Antibody Fv mutations against a Caudoviricetes helix-turn-helix DNA binding domain protein

Target sequence: METTWTDDTPDNSTIGRTPAQIEALIDELKANPGKWAVYSEHVSRGAARQRVHSLKSSPSYADYPLIWRTKRTEPGNVHAPVQVLVCWAAE

Starting Fv, with each chain numbered sequentially: VH: QVQLQQPGTDLVKPGASVKLSCKASGYFFTDNDMHWVKQRPGQGLEWIGNIDPAEDVINQNEKFKNKATLTVDKSSSTAYMHLSSLTSEDSAVYYCAILYNGVRYWGQGTTLTVSS VL: DIVMTQSQKFMSTSVGDRVSVTCKASQNVGSYLAWYQQKPGQSPKALIYSATNRASGVPDRFTGSGSGTDFTLTISDVQSEDLTEYFCEQSHSVPFTFGGGTKLEIK

A model of the two together, with the target as the first chain:
Amino acid sequence: METTWTDDTPDNSTIGRTPAQIEALIDELKANPGKWAVYSEHVSRGAARQRVHSLKSSPSYADYPLIWRTKRTEPGNVHAPVQVLVCWAAE
Amino acid sequence: QVQLQQPGTDLVKPGASVKLSCKASGYFFTDNDMHWVKQRPGQGLEWIGNIDPAEDVINQNEKFKNKATLTVDKSSSTAYMHLSSLTSEDSAVYYCAILYNGVRYWGQGTTLTVSS
Amino acid sequence: DIVMTQSQKFMSTSVGDRVSVTCKASQNVGSYLAWYQQKPGQSPKALIYSATNRASGVPDRFTGSGSGTDFTLTISDVQSEDLTEYFCEQSHSVPFTFGGGTKLEIK
Repeated sequence: METTWTDDTPDNSTIGRTPAQIEALIDELKANPGKWAVYSEHVSRGAARQRVHSLKSSPSYADYPLIWRTKRTEPGNVHAPVQVLVCWAAE
Repeated sequence: QVQLQQPGTDLVKPGASVKLSCKASGYFFTDNDMHWVKQRPGQGLEWIGNIDPAEDVINQNEKFKNKATLTVDKSSSTAYMHLSSLTSEDSAVYYCAILYNGVRYWGQGTTLTVSS
Repeated sequence: DIVMTQSQKFMSTSVGDRVSVTCKASQNVGSYLAWYQQKPGQSPKALIYSATNRASGVPDRFTGSGSGTDFTLTISDVQSEDLTEYFCEQSHSVPFTFGGGTKLEIK
């Protein structure tokens, strides 16, 4: 099963993933430890940071060994959208 | 209340180096790139470069690539610009600035004087 | 590099008049254009961002217009405190560049 590794980002009007979508994401991350998936995309680093803050404390994700990062879609471009990235911690 | 604090003046000799500081407050420091701008009388404003403190990515105006080095200290929310091999052409006001939601916020500027 | 040209270095006006300051980009900068006011001895102050949006606390008499390559800052009902320097900046592409400035003076 292959996760989409693009900027195929949910609409910002979306409240979040359904339980089935969360389960599918977790299964894919667990099967691919150490690999980064695009979770969402935001207009600014501030917006992306706020999203990571809420995701880290979410009951849907908090008990999994997930690492969250933000990354500008075009390095050095001050106008580029910022992605929230997620990874199952490699050991 | 975005604030960018810069020392008001600095006096240095030709051939020396200087490290200019810009202490940021009122926002999350890693949310915005720090920009540096030079202003000399009659020369207008020149963008020197910026640094993304979250990813340590630097854009620099080619004119300044051998003159200015940009760094940040995230623990103190402070940006630095190191100017090397100073000449009288480097005497100017140097601003730090951010671009926050399309609006540029400026420090008060440091007046650098390079004099024998 | 994108050259920002303010063709009028000085403009004479009177209190109560309407004046337009122009800025022309050598390449399309979309709406990534800002206008600044600078008084002697002070740092620049943002007036307009994204070509047309007034920054917080800026009086309604300041209006930005244009997109692409041709931009205008219009000051209606000029006040004595407006008799200072104005310049544009493009933030479309690095290196970001500034216009040479336009000083408004009493007629």

Nothing here was measured in a lab; every structure and outcome is a computed prediction.

1. Q: Heavy-chain Asp52Tyr and Leu99Glu accompany light-chain Tyr32Phe. Asp52 salt-bridges target Arg45 and Arg72, Tyr32 rests against target His79, and Leu99 makes no steady contact. What is expected relative to the starting design, the first incumbent? A: Binding is likely greatly impaired. No reliable pose emerges. Losing the acid between two arginines is a plausible cause, though the mutations are untested separately.

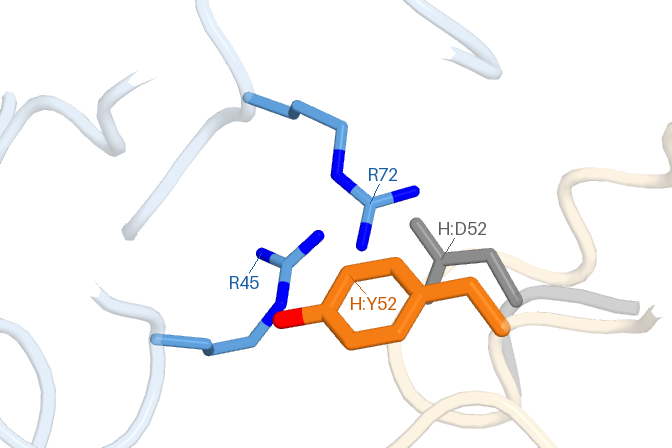
Heavy-chain Asp52Tyr, overlaid on the earlier pose near target Arg45 and Arg72, with the old side chain gray, the new one orange and target residues blue. These views use one predicted model apiece and draw its polar contacts as dashes; the discussion ignores those that don't recur across predictions.

2. Q: Heavy-chain Asn32, in CDR-H1, has no steady target contact. Would you keep Asn32Asp or drop it? A: Keep it; predicted binding improves, making this the incumbent. Asp32 makes no steady contact either, but the heavy-chain Thr30 backbone gains a hydrogen bond to target Arg45. Extra negative charge may suit the target's arginine-bearing helix.

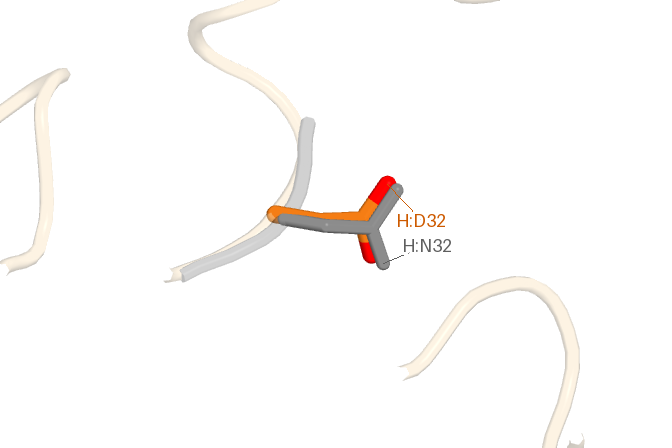
Heavy-chain Asn32Asp, with no target residue close enough to draw.

3. Q: Heavy-chain Phe28 packs against target Arg49, and light-chain Phe96 against target Val78. How does binding shift, if at all, with Phe28Val and Phe96His? A: It shifts downward in the prediction. Both replacements keep their partners, but the heavy chain loses Thr30's hydrogen bond and its packing from Asp33 to target Val78 and Val57 to target Pro75. Either a smaller or a more polar side chain could loosen the fit.

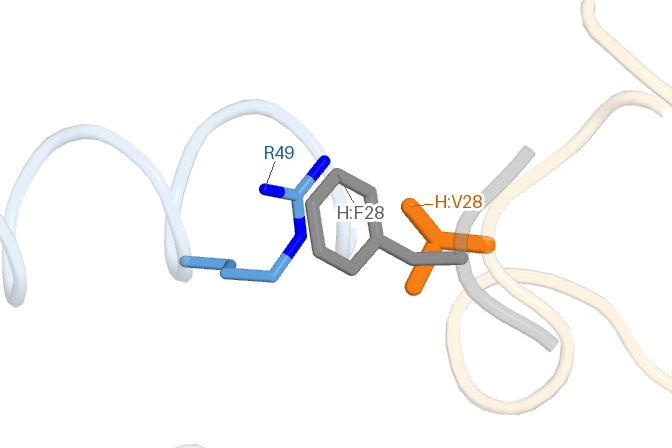
Heavy-chain Phe28Val beside target Arg49.

4. Q: Heavy-chain Asp33 salt-bridges target Arg72 and touches Val78, while heavy-chain Tyr100 has no steady partner. If I introduce Asp33Glu and Tyr100Ser, does binding go down? A: No, it is predicted to hold steady, and the incumbent stays. Glu33 preserves both contacts, and Ser100 makes none. Salt bridges from heavy-chain Asp52 to target Arg72 and heavy-chain Glu55 to target Lys71 disappear, apparently at little net cost.

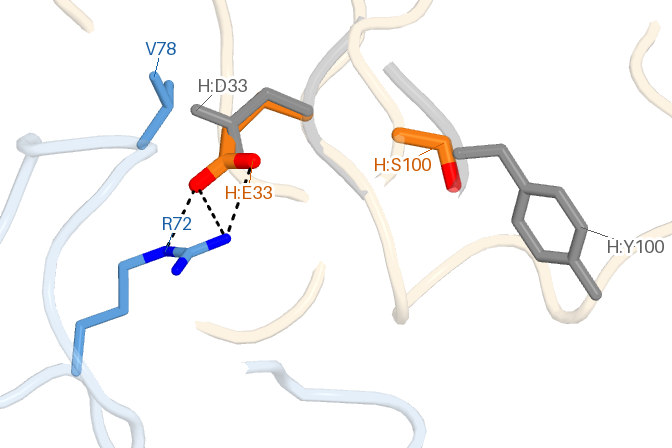
Heavy-chain Asp33Glu and Tyr100Ser, with target Arg72 and Val78.

5. Q: What is the outcome of heavy-chain Phe28Met, replacing the ring that lies against target Arg49? A: A predicted reduction. Methionine still reaches Arg49, but the pose moves. A flexible chain probably supports arginine's flat, charged end less well than an aromatic face.

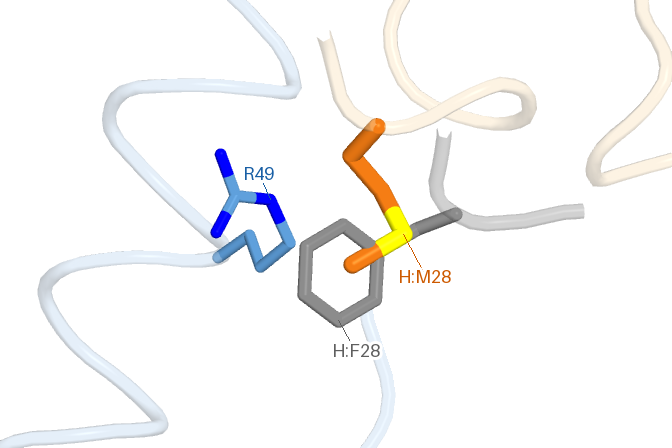
Heavy-chain Phe28Met beside target Arg49.

6. Q: Heavy-chain Phe28Arg, at that same contact with target Arg49: good idea or bad? A: Bad idea; predicted binding drops sharply. The complex has no dependable pose, plausibly because two positive charges replace a favorable ring-to-arginine pairing.

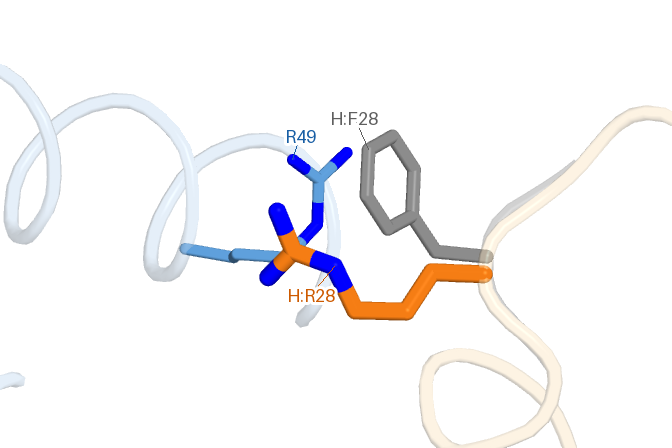
Heavy-chain Phe28Arg, overlaid on the earlier pose near target Arg49.

7. Q: Heavy-chain Asp33Phe replaces an acid that bridges target Arg72 and touches Val78; light-chain Pro95Ile changes a residue without steady contacts. What is expected relative to the incumbent? A: Binding is likely improved, and both mutations carry forward. Phe33 packs against target Arg72, Gly76 and Val78. Ile95 has no steady partner, but neighboring light-chain Val94 now meets target Asn77. Broader packing may outweigh the lost Arg72 bridge and two other heavy-chain losses, Thr30's hydrogen bond and Glu55's bridge to target Lys71. Either mutation could contribute.

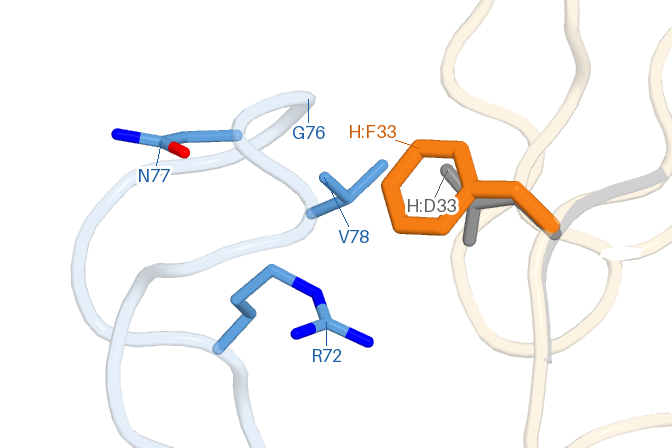
Heavy-chain Asp33Phe among target Arg72, Gly76, Asn77 and Val78.

8. Q: Heavy-chain Leu99 grazes target Val78, heavy-chain Tyr100 has no steady contact, and light-chain Val94 touches target Asn77. Would you keep or drop Leu99Asp, Tyr100Ser and Val94Lys together? A: Keep them; computed binding improves, giving a new incumbent. Lys94 lies along target Glu74, Gly76 and Asn77, salt-bridges Glu74 and hydrogen-bonds to the Pro75 backbone. Asp99 and Ser100 have no steady partners, and heavy-chain Glu55 stops packing against target Lys71. Lysine's reach and charge offer a plausible explanation, though its effect is not isolated.

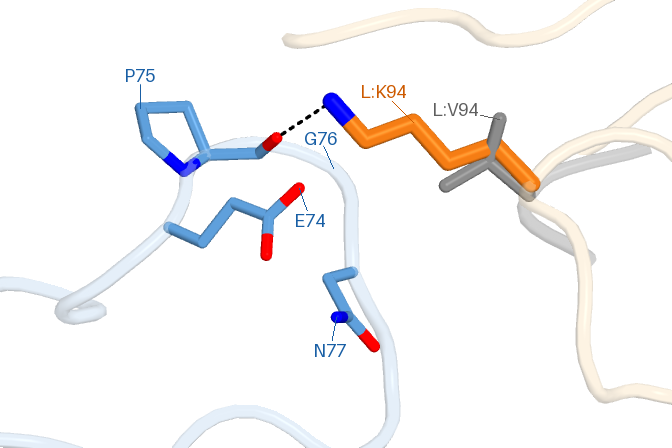
Light-chain Val94Lys beside target Glu74, Pro75, Gly76 and Asn77.

9. Q: Neither heavy-chain Asn101 nor light-chain Gly30 steadily touches the target. How does binding shift with Asn101Ser and Gly30Asp? A: It doesn't shift appreciably in the prediction, so the incumbent stands. Both replacements also stay clear of the target, which probably explains the tolerance.

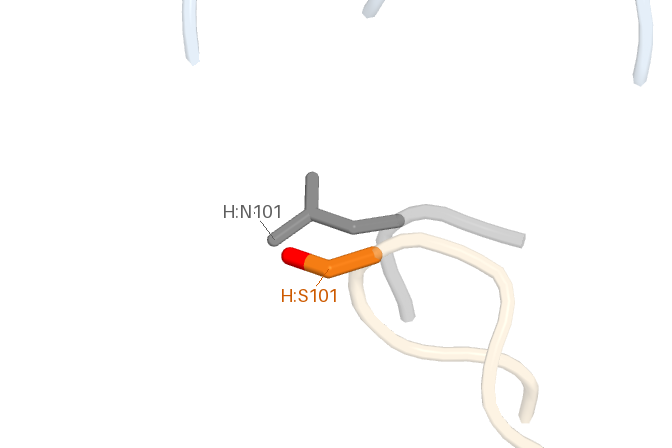
Heavy-chain Asn101Ser, with no target residue within drawing range.

10. Q: Heavy-chain Phe28 rests on target Arg49, and light-chain Tyr32 on target His79. If I introduce Phe28Asp and Tyr32Ile, does binding go down? A: Yes, it is predicted to drop steeply. Both contacts persist, and Asp28 even adds a salt bridge to Arg49. Charge pairing apparently cannot make up for removing two aromatic rings, though their separate shares are unknown.

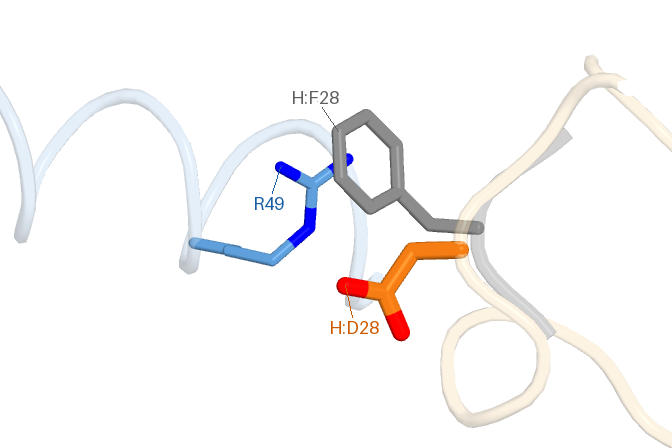
Heavy-chain Phe28Asp beside target Arg49.

11. Q: Heavy-chain Asp31 salt-bridges target Arg49, and heavy-chain Asp52 bridges target Arg45 and Arg72. What is the outcome of Asp31Leu with Asp52Glu? A: A predicted reduction. Glu52 keeps both bridges, packs against Arg72 and hydrogen-bonds to the target Gly76 backbone, while Leu31 only brushes Arg45. Heavy-chain Thr30 and Asp32 gain packing on the helix, but Phe28 leaves Arg49. Losing both the acid and the ring at Arg49 may outweigh the gains.

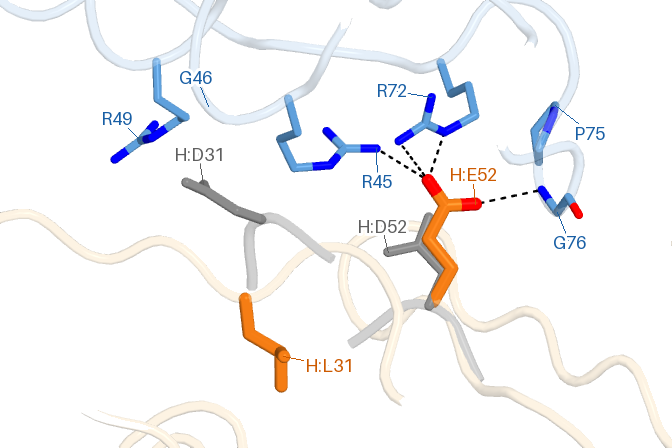
Heavy-chain Asp52Glu and Asp31Leu, with target Arg45, Gly46, Arg49, Arg72, Pro75 and Gly76.

12. Q: Light-chain Phe96, in CDR-L3, packs against target Val78. Is Phe96Ile a good idea or bad? A: Bad idea; modelled binding drops. Ile96 loses steady contact, although heavy-chain Phe33 picks up target Asn77. Isoleucine is hydrophobic too, but seems too short to reach Val78.

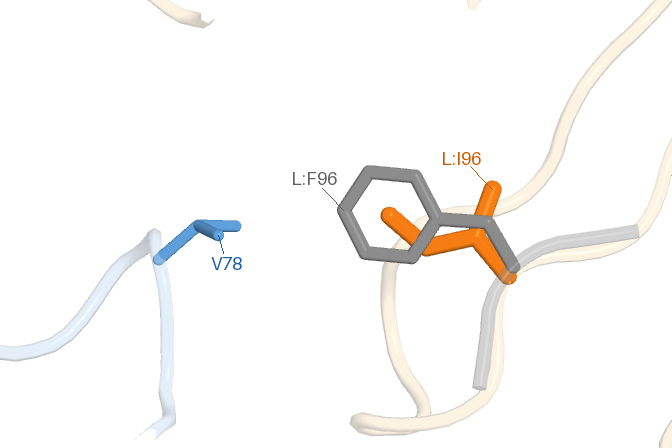
Light-chain Phe96Ile near target Val78.

13. Q: Heavy-chain Glu55 packs against and salt-bridges target Arg45, and hydrogen-bonds to the Arg72 backbone. Heavy-chain Asn59 hydrogen-bonds to the target Gly76 backbone. What is expected of Glu55Arg with Asn59Phe? A: Binding is likely far weaker than the incumbent's. Arg55 merely skims target Thr70 and Lys71, and Phe59 touches Gly76 without the hydrogen bond. Heavy-chain Thr30 regains its bond to Arg45, but Asp52 loses its Arg72 bridge and Val57 leaves target Pro75 and Gly76. Charge reversal and lost backbone bonds probably unsettle CDR-H2.

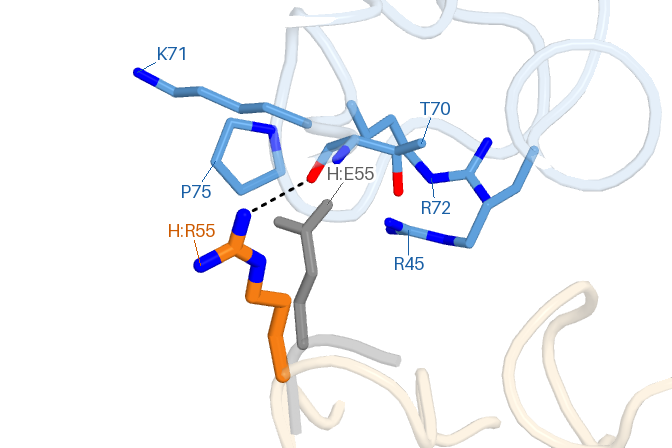
Heavy-chain Glu55Arg, with target Arg45, Thr70, Lys71, Arg72 and Pro75.

14. Q: Heavy-chain Asn50 grazes target Val78, while Glu55 and Asn59 hold target Arg45 and the Arg72 and Gly76 backbones. Would you keep or drop heavy-chain Asn50Val, Glu55Gln and Asn59Tyr together? A: Drop them; predicted binding suffers badly, with no credible pose. As in the previous candidate, position 55 loses its acid and position 59 gains a bulky ring. Either could be responsible, as could Val50.

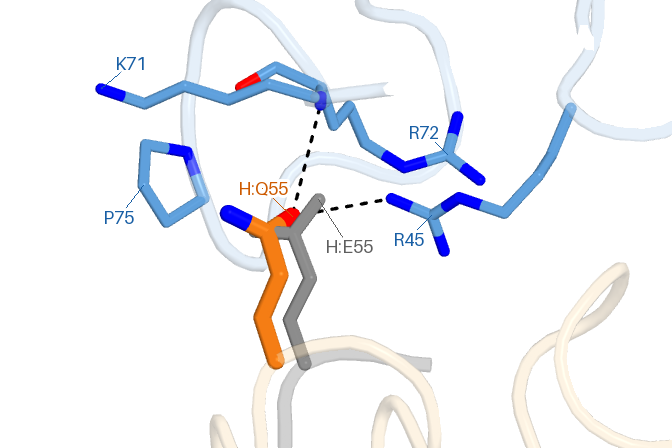
Heavy-chain Glu55Gln, with target Arg45, Lys71, Arg72 and Pro75.

15. Q: How does binding shift with heavy-chain Asn101Ser plus light-chain Gly30Asp and Thr52Ser, all at positions without steady target contact? A: The prediction shows no real shift, and the incumbent remains. None of the replacements engages the target, so they likely lie outside the binding surface.

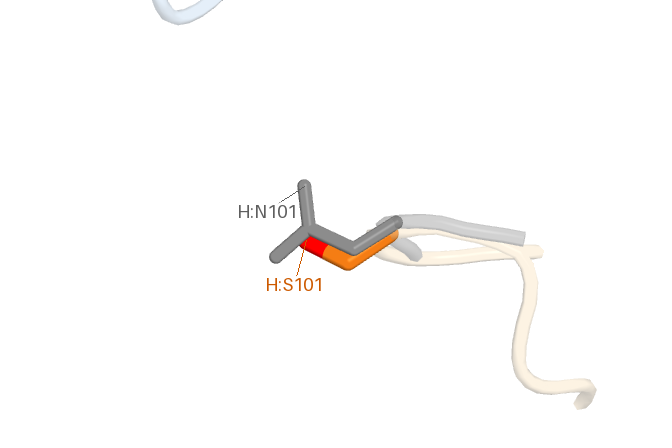
Heavy-chain Asn101Ser, with no target residue near enough to show.

The best design is candidate 8, predicted to bind far better than the start, with a confidently modelled interface. It carries heavy-chain Asn32Asp, Asp33Phe, Leu99Asp and Tyr100Ser, plus light-chain Val94Lys and Pro95Ile.

Final sequence: VH: QVQLQQPGTDLVKPGASVKLSCKASGYFFTDDFMHWVKQRPGQGLEWIGNIDPAEDVINQNEKFKNKATLTVDKSSSTAYMHLSSLTSEDSAVYYCAIDSNGVRYWGQGTTLTVSS VL: DIVMTQSQKFMSTSVGDRVSVTCKASQNVGSYLAWYQQKPGQSPKALIYSATNRASGVPDRFTGSGSGTDFTLTISDVQSEDLTEYFCEQSHSKIFTFGGGTKLEIK

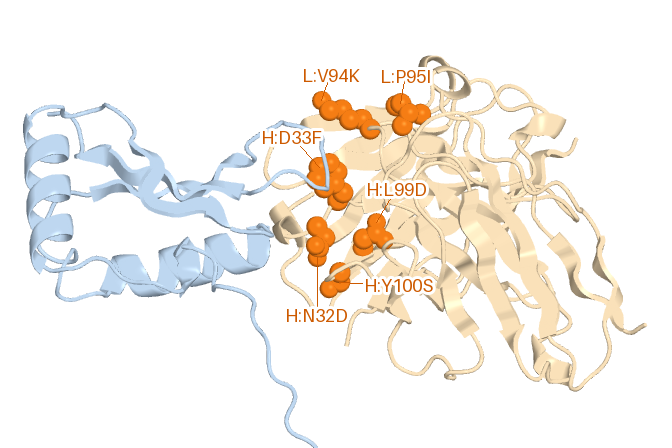
The final complex, with the target pale blue, the binder pale orange and side chains that differ from the start as orange spheres.

Against this target's arginines, the predictions favor a mix of acids and aromatic rings. Heavy-chain Phe28 and Asp31 hold target Arg49, heavy-chain Asp52 bridges target Arg45 and Arg72, and heavy-chain Glu55 reinforces Arg45. A nearby acid at heavy-chain 32 helps without steady contact.

Along the target loop from Glu74 to His79, the predictions favor shape fit and backbone hydrogen bonds. Heavy-chain Phe33 and light-chain Phe96 flank Val78, heavy-chain Val57 covers Pro75, and heavy-chain Asn59 bonds to Gly76. Light-chain Tyr32 and Ser91 hold His79, while light-chain Lys94 supplies a long, positive partner for Glu74.

The predictions argue against giving up the rings at heavy-chain 28 or light-chain 96, or placing positive charge opposite the arginines. Removing the acids at heavy-chain 31, 52 or 55 and adding bulk at heavy-chain 59 also look unfavorable, though those changes appear only in combinations.